The target was the ribosome assembly RNA-binding protein YhbY, from Bacillota.

Target sequence: MLKGNQKRYLKGLANGISQRYLLGKGEIDEAFLKQIDAALEAKELIKVGLLPSCSLTSKEAGSVLAEKTGAELVQTIGKVAVLYRKSSKLPKIVLPE

Starting nanobody sequence: QVQLVESGGGLVQAGGSLRLSCAASRSTSRLLIMGWYRQAPGKQRELVADILRSGYTDYADSVKGRFTIARDNAKNTAYLQMNSLKPEDTAVYYCNALEFTKTARKLWGQGTQVTVSS

Backbone model:
């Protein structure tokens, strides 16, 4: 879905993101999926941080979240997964061609 | 190389029940998600139900209350109990899994026909 240059572009944008949506011991459930879905629709590019109590790795959690929300897993760094999904209502990020 | 082995389809009268099974060929594979999609003639493949390793389940609105998904993580096997079947449930049902090694990839079974007669 994402081209390599588009993924690289999104990685650069992600460096400016300070806010993270936290995933803890409860793991991925309906409430968290709804929160992430709304966040992707509002912001398109988000960071999900895994608390130490989480049994998933960031690659695993990012992969599940990407599958369940229709997002792309852009990057994982340590306990952080970066997700992207184009907003249906108010797209903001313009990807390179 | 992991394969998904499906069983349990067939022909049933409306109001009847069927149980689908899907087993991974290797019990040591890490399957983050297991579930079923279905495809009726002329329609797009749609999610029916899936289940995470944690046990969290998701269902299509059209099957809520009638279908139940479960999984046995030790056997890497998922089960779909389909009750109160309707003719609209007629489709090929494909087992699906999200396998993780170093990256995630989607696995698909070959599909099993479910036919519900009125």
């Amino acid at each position: 879905m994402l081209k390599g240059n588009q993924k690289r572009y999104l990685k650069g944008l992600a460096n400016g993101i300070s806010q993270r949506y936290l995933l803890g011991k409860g793991e991925i459930d309906e409430a968290f999926l709804k929160q992430i879905d709304a966040a992707l629709e509002a912001k398109e590019l988000i960071k999900v941080g895994l608390l130490p109590s989480c049994s998933l790795t960031s690659k695993e959690a990012g992969s599940v979240l990407a599958e369940k929300t229709g997002a792309e897993l852009v990057q994982t760094i340590g306990k952080v997964a970066v997700l992207y999904r184009k907003s249906s209502k108010l797209p903001k990020i313009v990807l390179p061609e | 190389q992991v394969q998904l082995v499906e069983s349990g389809g067939g022909l049933v009268q409306a109001g009847g029940s069927l149980r689908l099974s899907c087993a991974a060929s290797r019990s040591t594979s890490r399957l983050l998600i297991m579930g079923w999609y279905r495809q009726a003639p002329g329609k797009q493949r749609e999610l029916v139900a899936d289940i995470l390793r944690s046990g969290y389940t998701d269902y299509a609105d059209s099957v809520k209350g009638r279908f139940t998904i479960a999984r046995d993580n030790a056997k890497n096997t998922a089960y779909l109990q389909m009750n109160s079947l309707k003719p609209e449930d007629t489709a090929v049902y494909y087992c699906n899994a999200l396998e993780f090694t170093k990256t995630a990839r989607k696995l698909w079974g070959q599909g099993t026909q479910v036919t519900v007669s009125s």

Every structure and every change in binding here was predicted by computer, and none was measured.

We begin with phenylalanine 100 to tyrosine, in the binder's CDR3 loop, numbering straight along the chain. The phenylalanine rested against the target's Lys59 and Glu60. Following this replacement, the target was predicted to be bound less well than by the starting design. The tyrosine kept Lys59 but lost Glu60, perhaps because its hydroxyl shifted the ring. The starting sequence remained the working design.

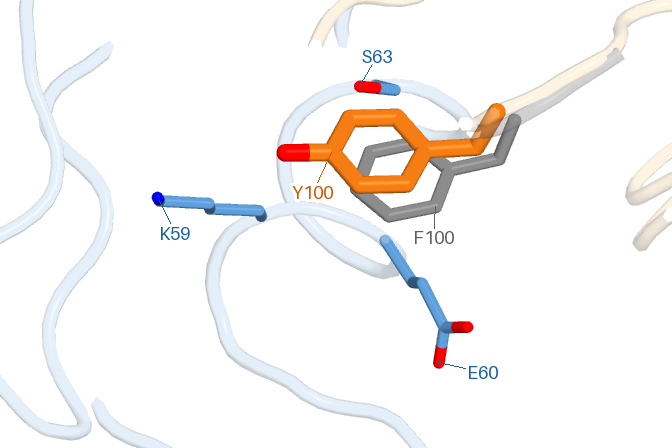
Phenylalanine 100 (gray) to tyrosine (orange), with the target's Lys59, Glu60 and Ser63 in blue. In every panel, a dashed line is a polar contact in that particular model; some don't hold up in repeat predictions, and the text doesn't count them.

The next variant combined tyrosine 56 to phenylalanine and aspartate 58 to threonine, in CDR2, with alanine 104 to proline, in CDR3. The tyrosine lay against the target's Asp29, Glu30 and Leu33, the aspartate paired with its Lys68, and the alanine grazed its Ser63. The prediction was probably a better binder, and this became the working design. Phenylalanine kept the same partners, threonine hydrogen-bonded to Lys68, and proline settled against Ser63. Proline may also have stiffened the loop, though the credit belonged to the three together.

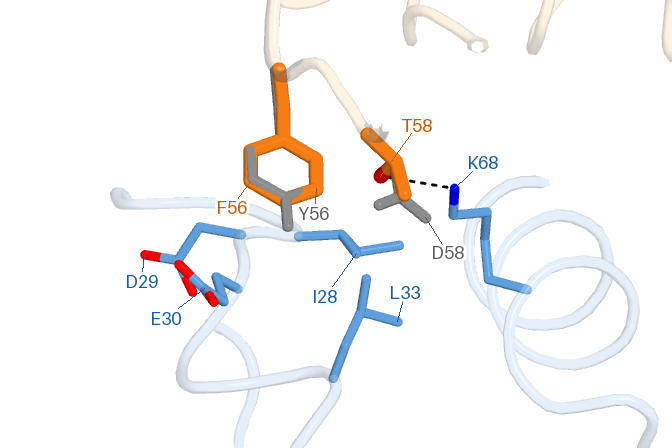
Tyrosine 56 to phenylalanine and aspartate 58 to threonine, beside the target's Asp29, Glu30, Leu33 and Lys68.

Then came phenylalanine 56 to tyrosine, threonine 58 to serine and proline 104 to arginine, at those same contacts with the target's Leu33 patch, Lys68 and Ser63. The predicted effect was a large impairment. Tyrosine and serine preserved their contacts, but arginine found no steady partner, and the binder's Ile33 lost the target's Val64. Reduced packing was a plausible cause.

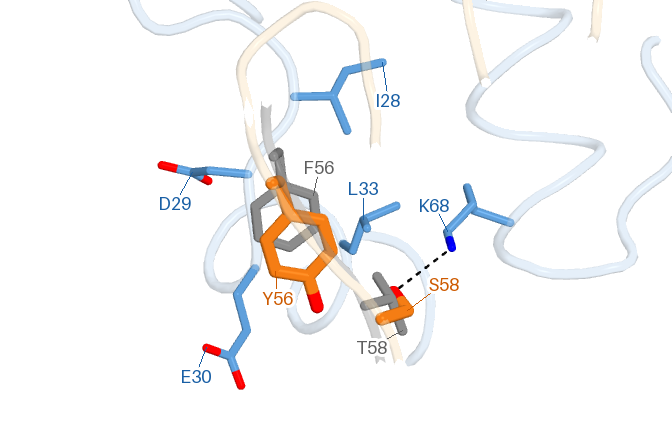
Phenylalanine 56 to tyrosine and threonine 58 to serine, beside the target's Asp29, Glu30, Leu33 and Lys68.

Leucine 52 to glycine changed a CDR2 residue that sat against the target's Ile28 and Val64. With glycine there, the modelled complex seemed far more loosely bound. The position no longer made steady contact. Removing the side chain probably uncovered a hydrophobic patch and may have loosened the loop.

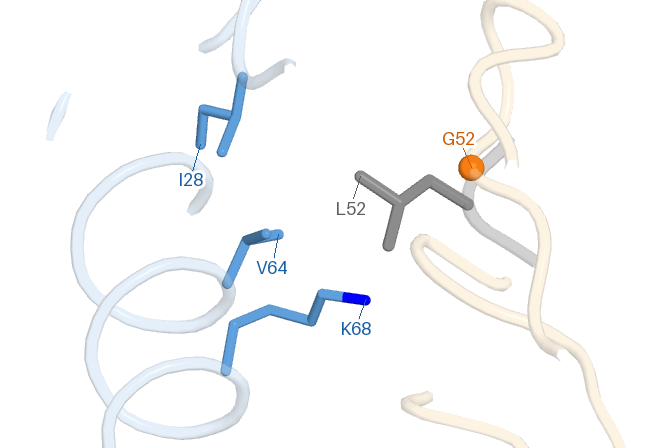
Leucine 52 to glycine, with the target's Ile28, Val64 and Lys68.

Next were arginine 30 to tyrosine in CDR1, phenylalanine 56 to alanine, and leucine 98 to proline in CDR3. On the target, the arginine formed a salt bridge with Glu60, the phenylalanine covered the Leu33 patch, and the leucine met Ser63. This variant was predicted to bind worse. Tyrosine and proline made no steady contact, and alanine fell short of Leu33. Some contacts appeared elsewhere, but CDR3 lost further packing, possibly because proline distorted its base.

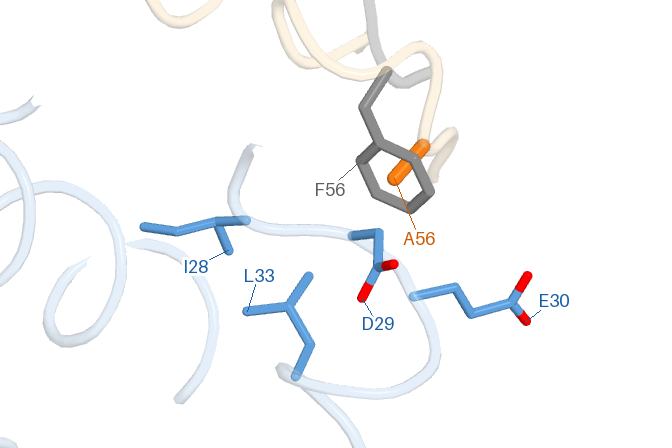
Phenylalanine 56 to alanine, with the target's Asp29, Glu30 and Leu33.

Another variant joined arginine 30 to serine, leucine 32 to phenylalanine and lysine 102 to leucine. In CDR1, the arginine paired with the target's Glu60 and the leucine touched its Glu60 and Val64; in CDR3, the lysine brushed its Lys59. Following these replacements, the nanobody was expected to bind much more weakly. Positions 30 and 102 lacked steady partners. The new ring also reached the target's Leu56, but the binder's Ile33 came off Val64, suggesting that the bulk disturbed neighboring packing.

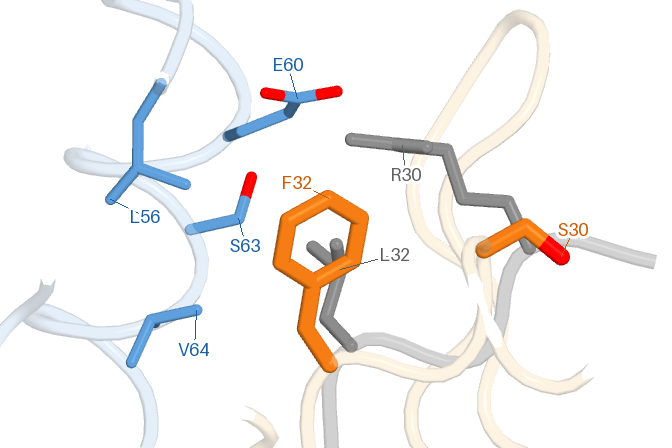
Leucine 32 to phenylalanine and arginine 30 to serine, near the target's Leu56, Glu60 and Val64.

Phenylalanine 56 to alanine then appeared alone, at the ring covering the target's Asp29, Glu30 and Leu33. The target was predicted to be bound about as well as by the working design, which kept its phenylalanine. Alanine touched only Asp29, while the binder's Asp50 and Phe100 gained packing on the target's Lys68 and Ser63, respectively. Either the ring contributed little or those gains compensated.

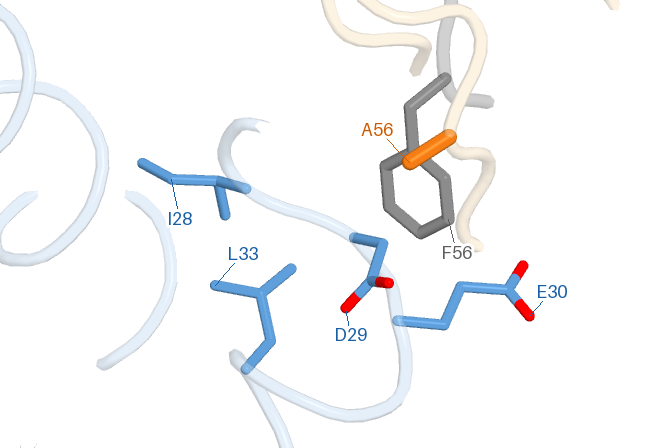
Phenylalanine 56 to alanine, beside the target's Ile28, Asp29, Glu30 and Leu33.

Arginine 30 to lysine came with leucine 52 to asparagine and phenylalanine 100 to leucine. Their target partners had been Glu60 for the arginine, Ile28 and Val64 for the leucine, and Lys59 and Glu60 for the ring. The computed verdict was a much worse binder. Lysine kept the salt bridge without the packing, asparagine only skimmed the target, and the new leucine held just Lys59. Hydrogen bonds gained elsewhere apparently could not replace the lost nonpolar contact.

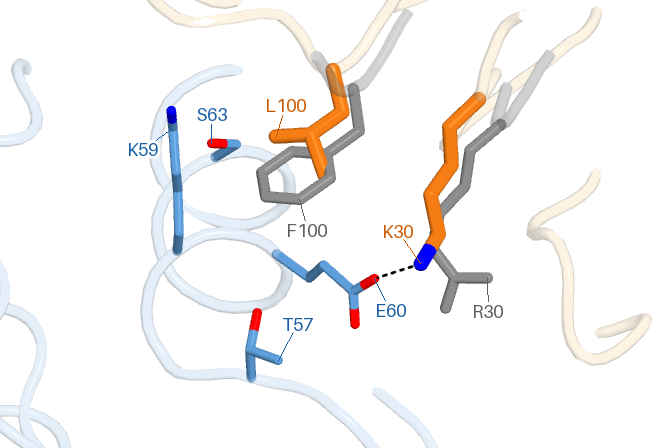
Phenylalanine 100 to leucine and arginine 30 to lysine, with the target's Lys59 and Glu60.

The following variant carried arginine 30 to glycine, phenylalanine 56 to tyrosine and phenylalanine 100 to tryptophan. The old residues met the target at Glu60, at the Leu33 patch, and at Lys59 and Glu60, respectively. On this target, the prediction was an impairment. Glycine made no steady contact, and tyrosine traded Leu33 for a hydrogen bond to the target's Glu30 backbone. Tryptophan reached the target's Ser63 as the binder's Pro104 left it, so the larger ring may have displaced a useful contact.

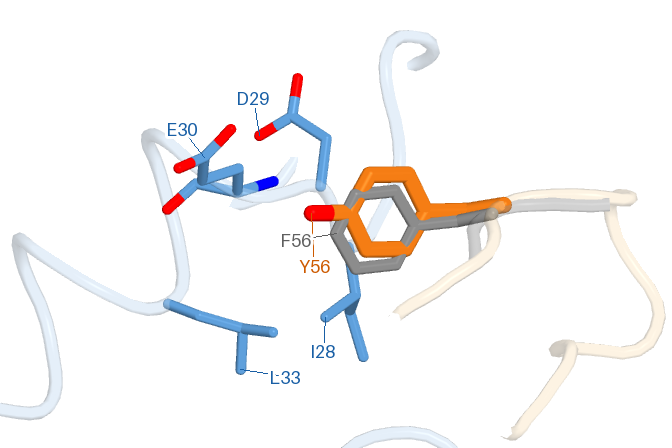
Phenylalanine 56 to tyrosine, near the target's Asp29, Glu30 and Leu33.

Leucine 98 to alanine altered a CDR3 residue leaning on the target's Ser63. With this replacement, the modelled complex seemed much more loosely held. Alanine had no steady partner, and the effects spread: the binder's Ile33 lost the target's Lys68, its Leu52 lost the target's Ile28, and its Asp50 approached the target's similarly charged Glu67. The leucine probably helped set the angle of the whole interface.

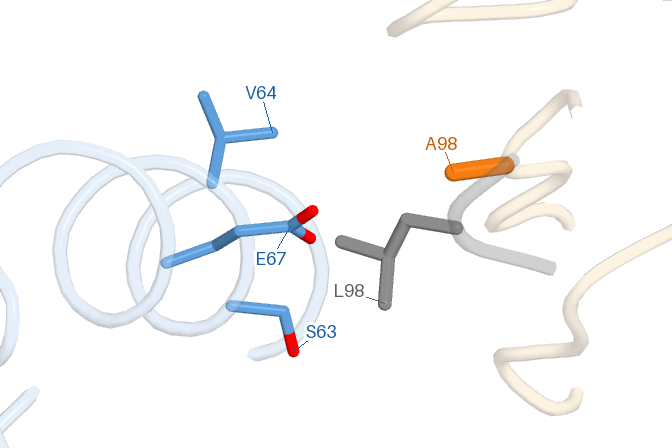
Leucine 98 to alanine, with the target's Ser63, Val64 and Glu67.

Proline 104 to arginine was then tried alone, at another contact with the target's Ser63. This variant probably bound worse, according to the prediction. Arginine exchanged that packing for a salt bridge with the target's Glu67. An exposed charge pair on a flexible side chain may have been worth less than proline's compact, rigid fit.

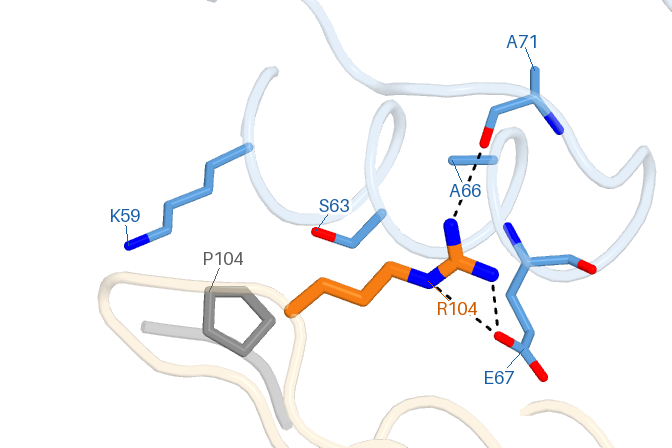
Proline 104 to arginine, near the target's Lys59, Ser63 and Glu67.

Next came threonine 58 to glutamate, lysine 102 to glutamate and lysine 106 to histidine. The threonine hydrogen-bonded to the target's Lys68, while the two CDR3 lysines grazed its Lys59 and paired with its Glu67, respectively. Following these replacements, the nanobody was predicted to bind more weakly. Position 58 gained a salt bridge to Lys68, position 102 had no steady contact, and histidine offered Glu67 only a hydrogen bond. Being shorter and mostly neutral, histidine was plausibly a poorer partner for that carboxylate.

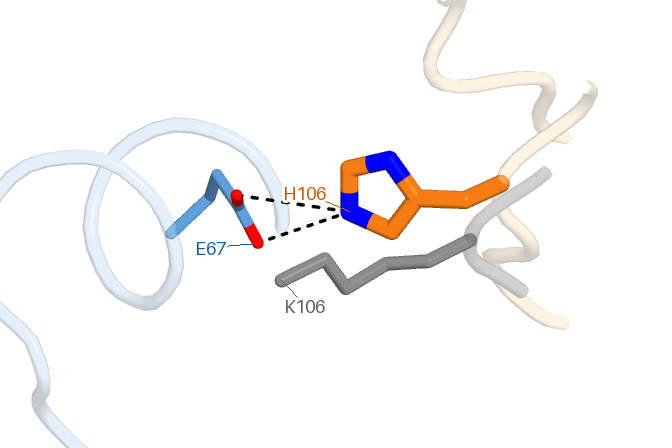
Lysine 106 to histidine, beside the target's Glu67.

Isoleucine 33 to tyrosine, in CDR1, was combined with leucine 98 to phenylalanine and proline 104 to asparagine. The isoleucine nestled among the target's Val64, Glu67 and Lys68, and the other two touched its Ser63. The target was predicted to be bound far less well than by the working design. The binder could not be placed reliably, so crowding by the two rings was only a guess.

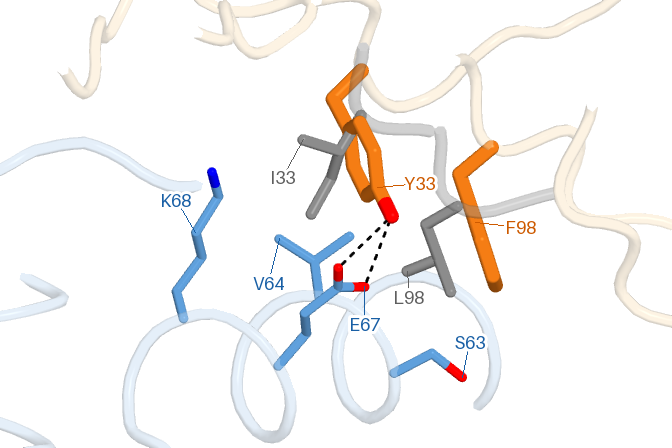
Isoleucine 33 to tyrosine and leucine 98 to phenylalanine, with the target's Ser63, Val64, Glu67 and Lys68.

Another variant brought together leucine 32 to phenylalanine, serine 54 to isoleucine and leucine 98 to asparagine. On the target, the first leucine touched Glu60 and Val64, the CDR2 serine skimmed Glu27 and Ile28, and the second leucine met Ser63. The prediction read as a far poorer binder. No dependable arrangement emerged to explain why, although losing the binder's Leu98 had already looked costly alone.

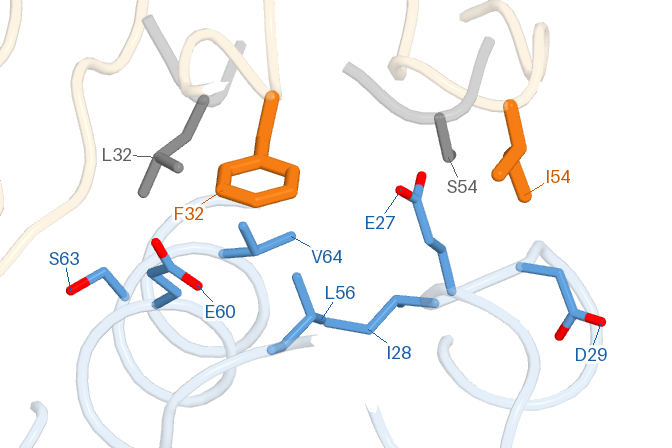
Leucine 32 to phenylalanine and serine 54 to isoleucine, near the target's Glu27, Ile28, Glu60 and Val64.

Then came arginine 30 to lysine, aspartate 50 to glutamate in CDR2, and leucine 98 to valine. The first two formed salt bridges with the target's Glu60 and Lys68, and the leucine rested on its Ser63. The computed result was a severe impairment, with the geometry too uncertain to assign contacts. Each replacement preserved chemical class, which suggested that length and shape mattered too.

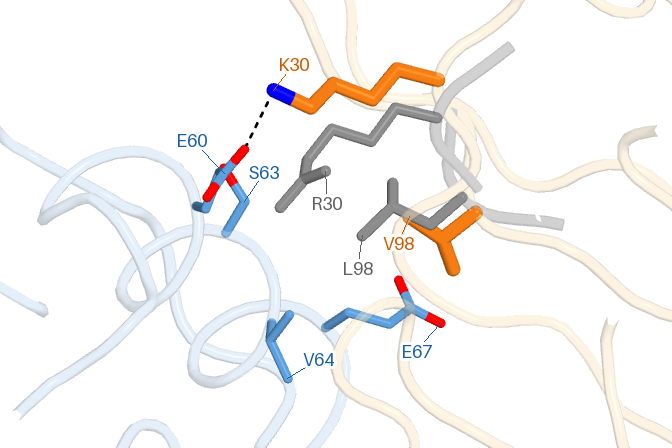
Arginine 30 to lysine and leucine 98 to valine, with the target's Glu60, Ser63 and Glu67.

Arginine 30 to tyrosine was next tried by itself. The arginine both lay against the target's Glu60 and paired with its charge. With tyrosine, the modelled complex seemed more tightly bound, and this became the working design. The tyrosine rested on Glu60 and hydrogen-bonded to it, perhaps giving similar contact with less flexibility to lose. Its earlier showing, alongside the roughly neutral alanine at 56 and the proline at 98, thus cast suspicion on that proline.

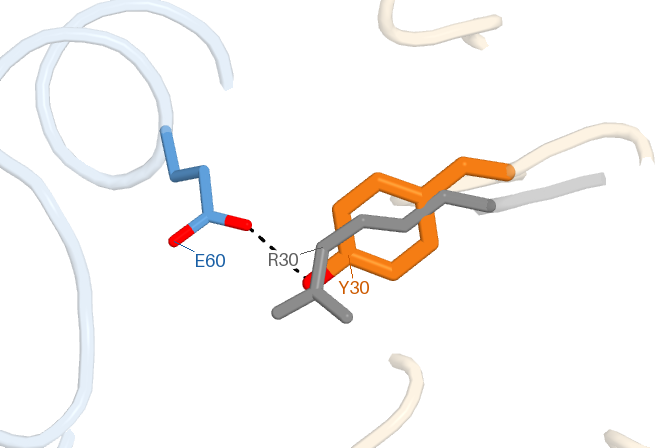
Arginine 30 to tyrosine, beside the target's Glu60.

Phenylalanine 100 to tryptophan changed the ring lying on the target's Lys59 and Glu60. This variant was expected to bind worse than the new working design. Tryptophan kept both partners, while the binder's Phe56 lost the target's Leu33. That contact had seemed dispensable before, so the contacts left this result largely unexplained.

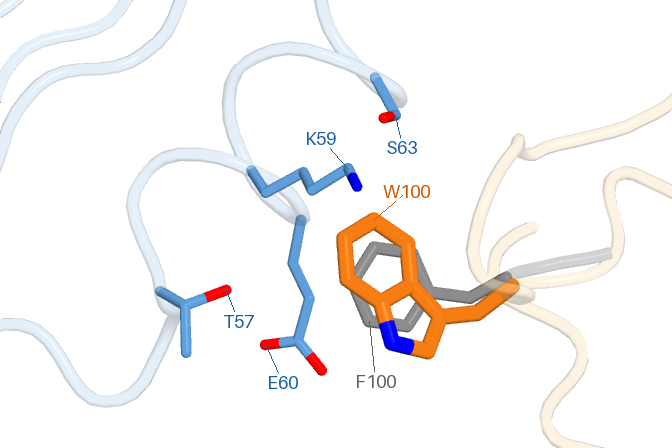
Phenylalanine 100 to tryptophan, with the target's Thr57, Lys59, Glu60 and Ser63.

Aspartate 50 to lysine changed a residue that touched the target's Lys68 and formed a salt bridge with it. Following this replacement, the nanobody was predicted to bind far more weakly. Its position became uncertain, but repulsion between the two lysines was a likely reason.

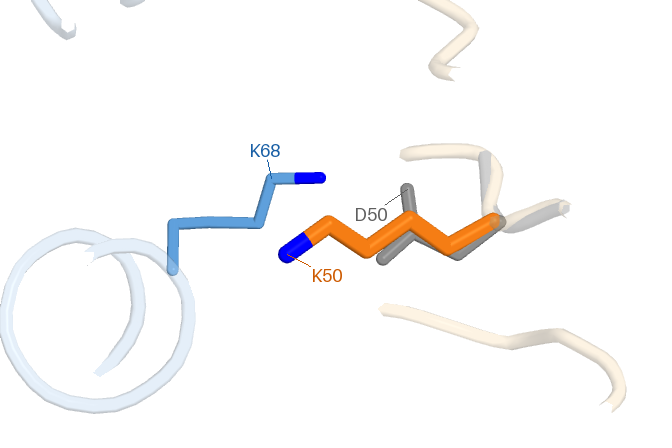
Aspartate 50 to lysine, overlaid on the earlier design's pose beside the target's Lys68.

Isoleucine 33 to tyrosine was also tried alone, where the isoleucine fitted against the target's Val64, Glu67 and Lys68. The target was predicted to be held much less well than by the working design. There was no trustworthy placement to inspect, but the ring may have been too large for this spot against the helix.

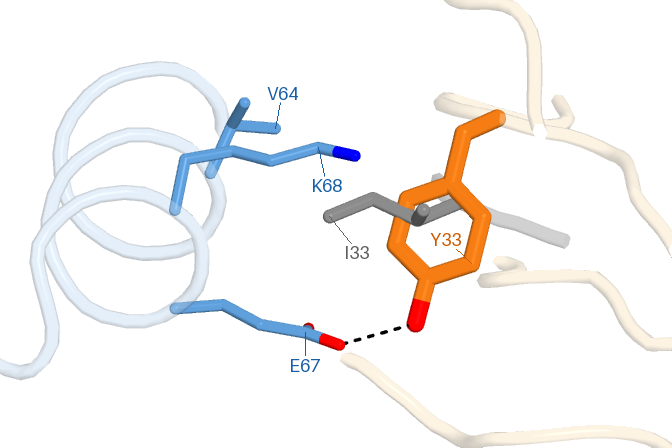
Isoleucine 33 to tyrosine, near the target's Val64, Glu67 and Lys68.

The best design overall therefore carried arginine 30 to tyrosine, tyrosine 56 to phenylalanine, aspartate 58 to threonine and alanine 104 to proline. It was predicted to bind far better than the starting nanobody, with a confidently modelled interface.

Final sequence: QVQLVESGGGLVQAGGSLRLSCAASRSTSYLLIMGWYRQAPGKQRELVADILRSGFTTYADSVKGRFTIARDNAKNTAYLQMNSLKPEDTAVYYCNALEFTKTPRKLWGQGTQVTVSS

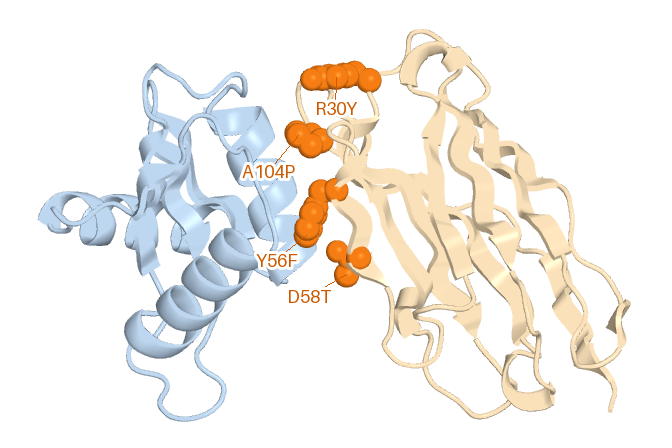
The whole final complex, with the target pale blue, the binder pale orange and side chains that differ from the start as orange spheres.

So what did this target want from a binder? The predictions favored medium-sized aliphatic side chains against its helix from Lys59 to Lys68: the binder's Leu32, Ile33 and Leu52 around the target's Val64, and its Leu98 on the target's Ser63 and Glu67. Around that core, they favored the binder's acidic Asp50 and polar Thr58 facing the target's Lys68, and its basic Lys106 facing Glu67. They also preferred tyrosine to arginine at binder position 30, against the target's Glu60, phenylalanine to tyrosine or tryptophan at 100, and proline to arginine at 104. Positions 32, 58 and 106 were changed only in combinations, so those preferences were less certain, and position 56 tolerated alanine.

The predictions argued against shrinking the binder's Leu52 or Leu98, putting a bulky tyrosine at 33, or reversing the charge at 50. New salt bridges repeatedly failed to make up for lost packing, so the predicted priority was a close fit, with complementary charges around it.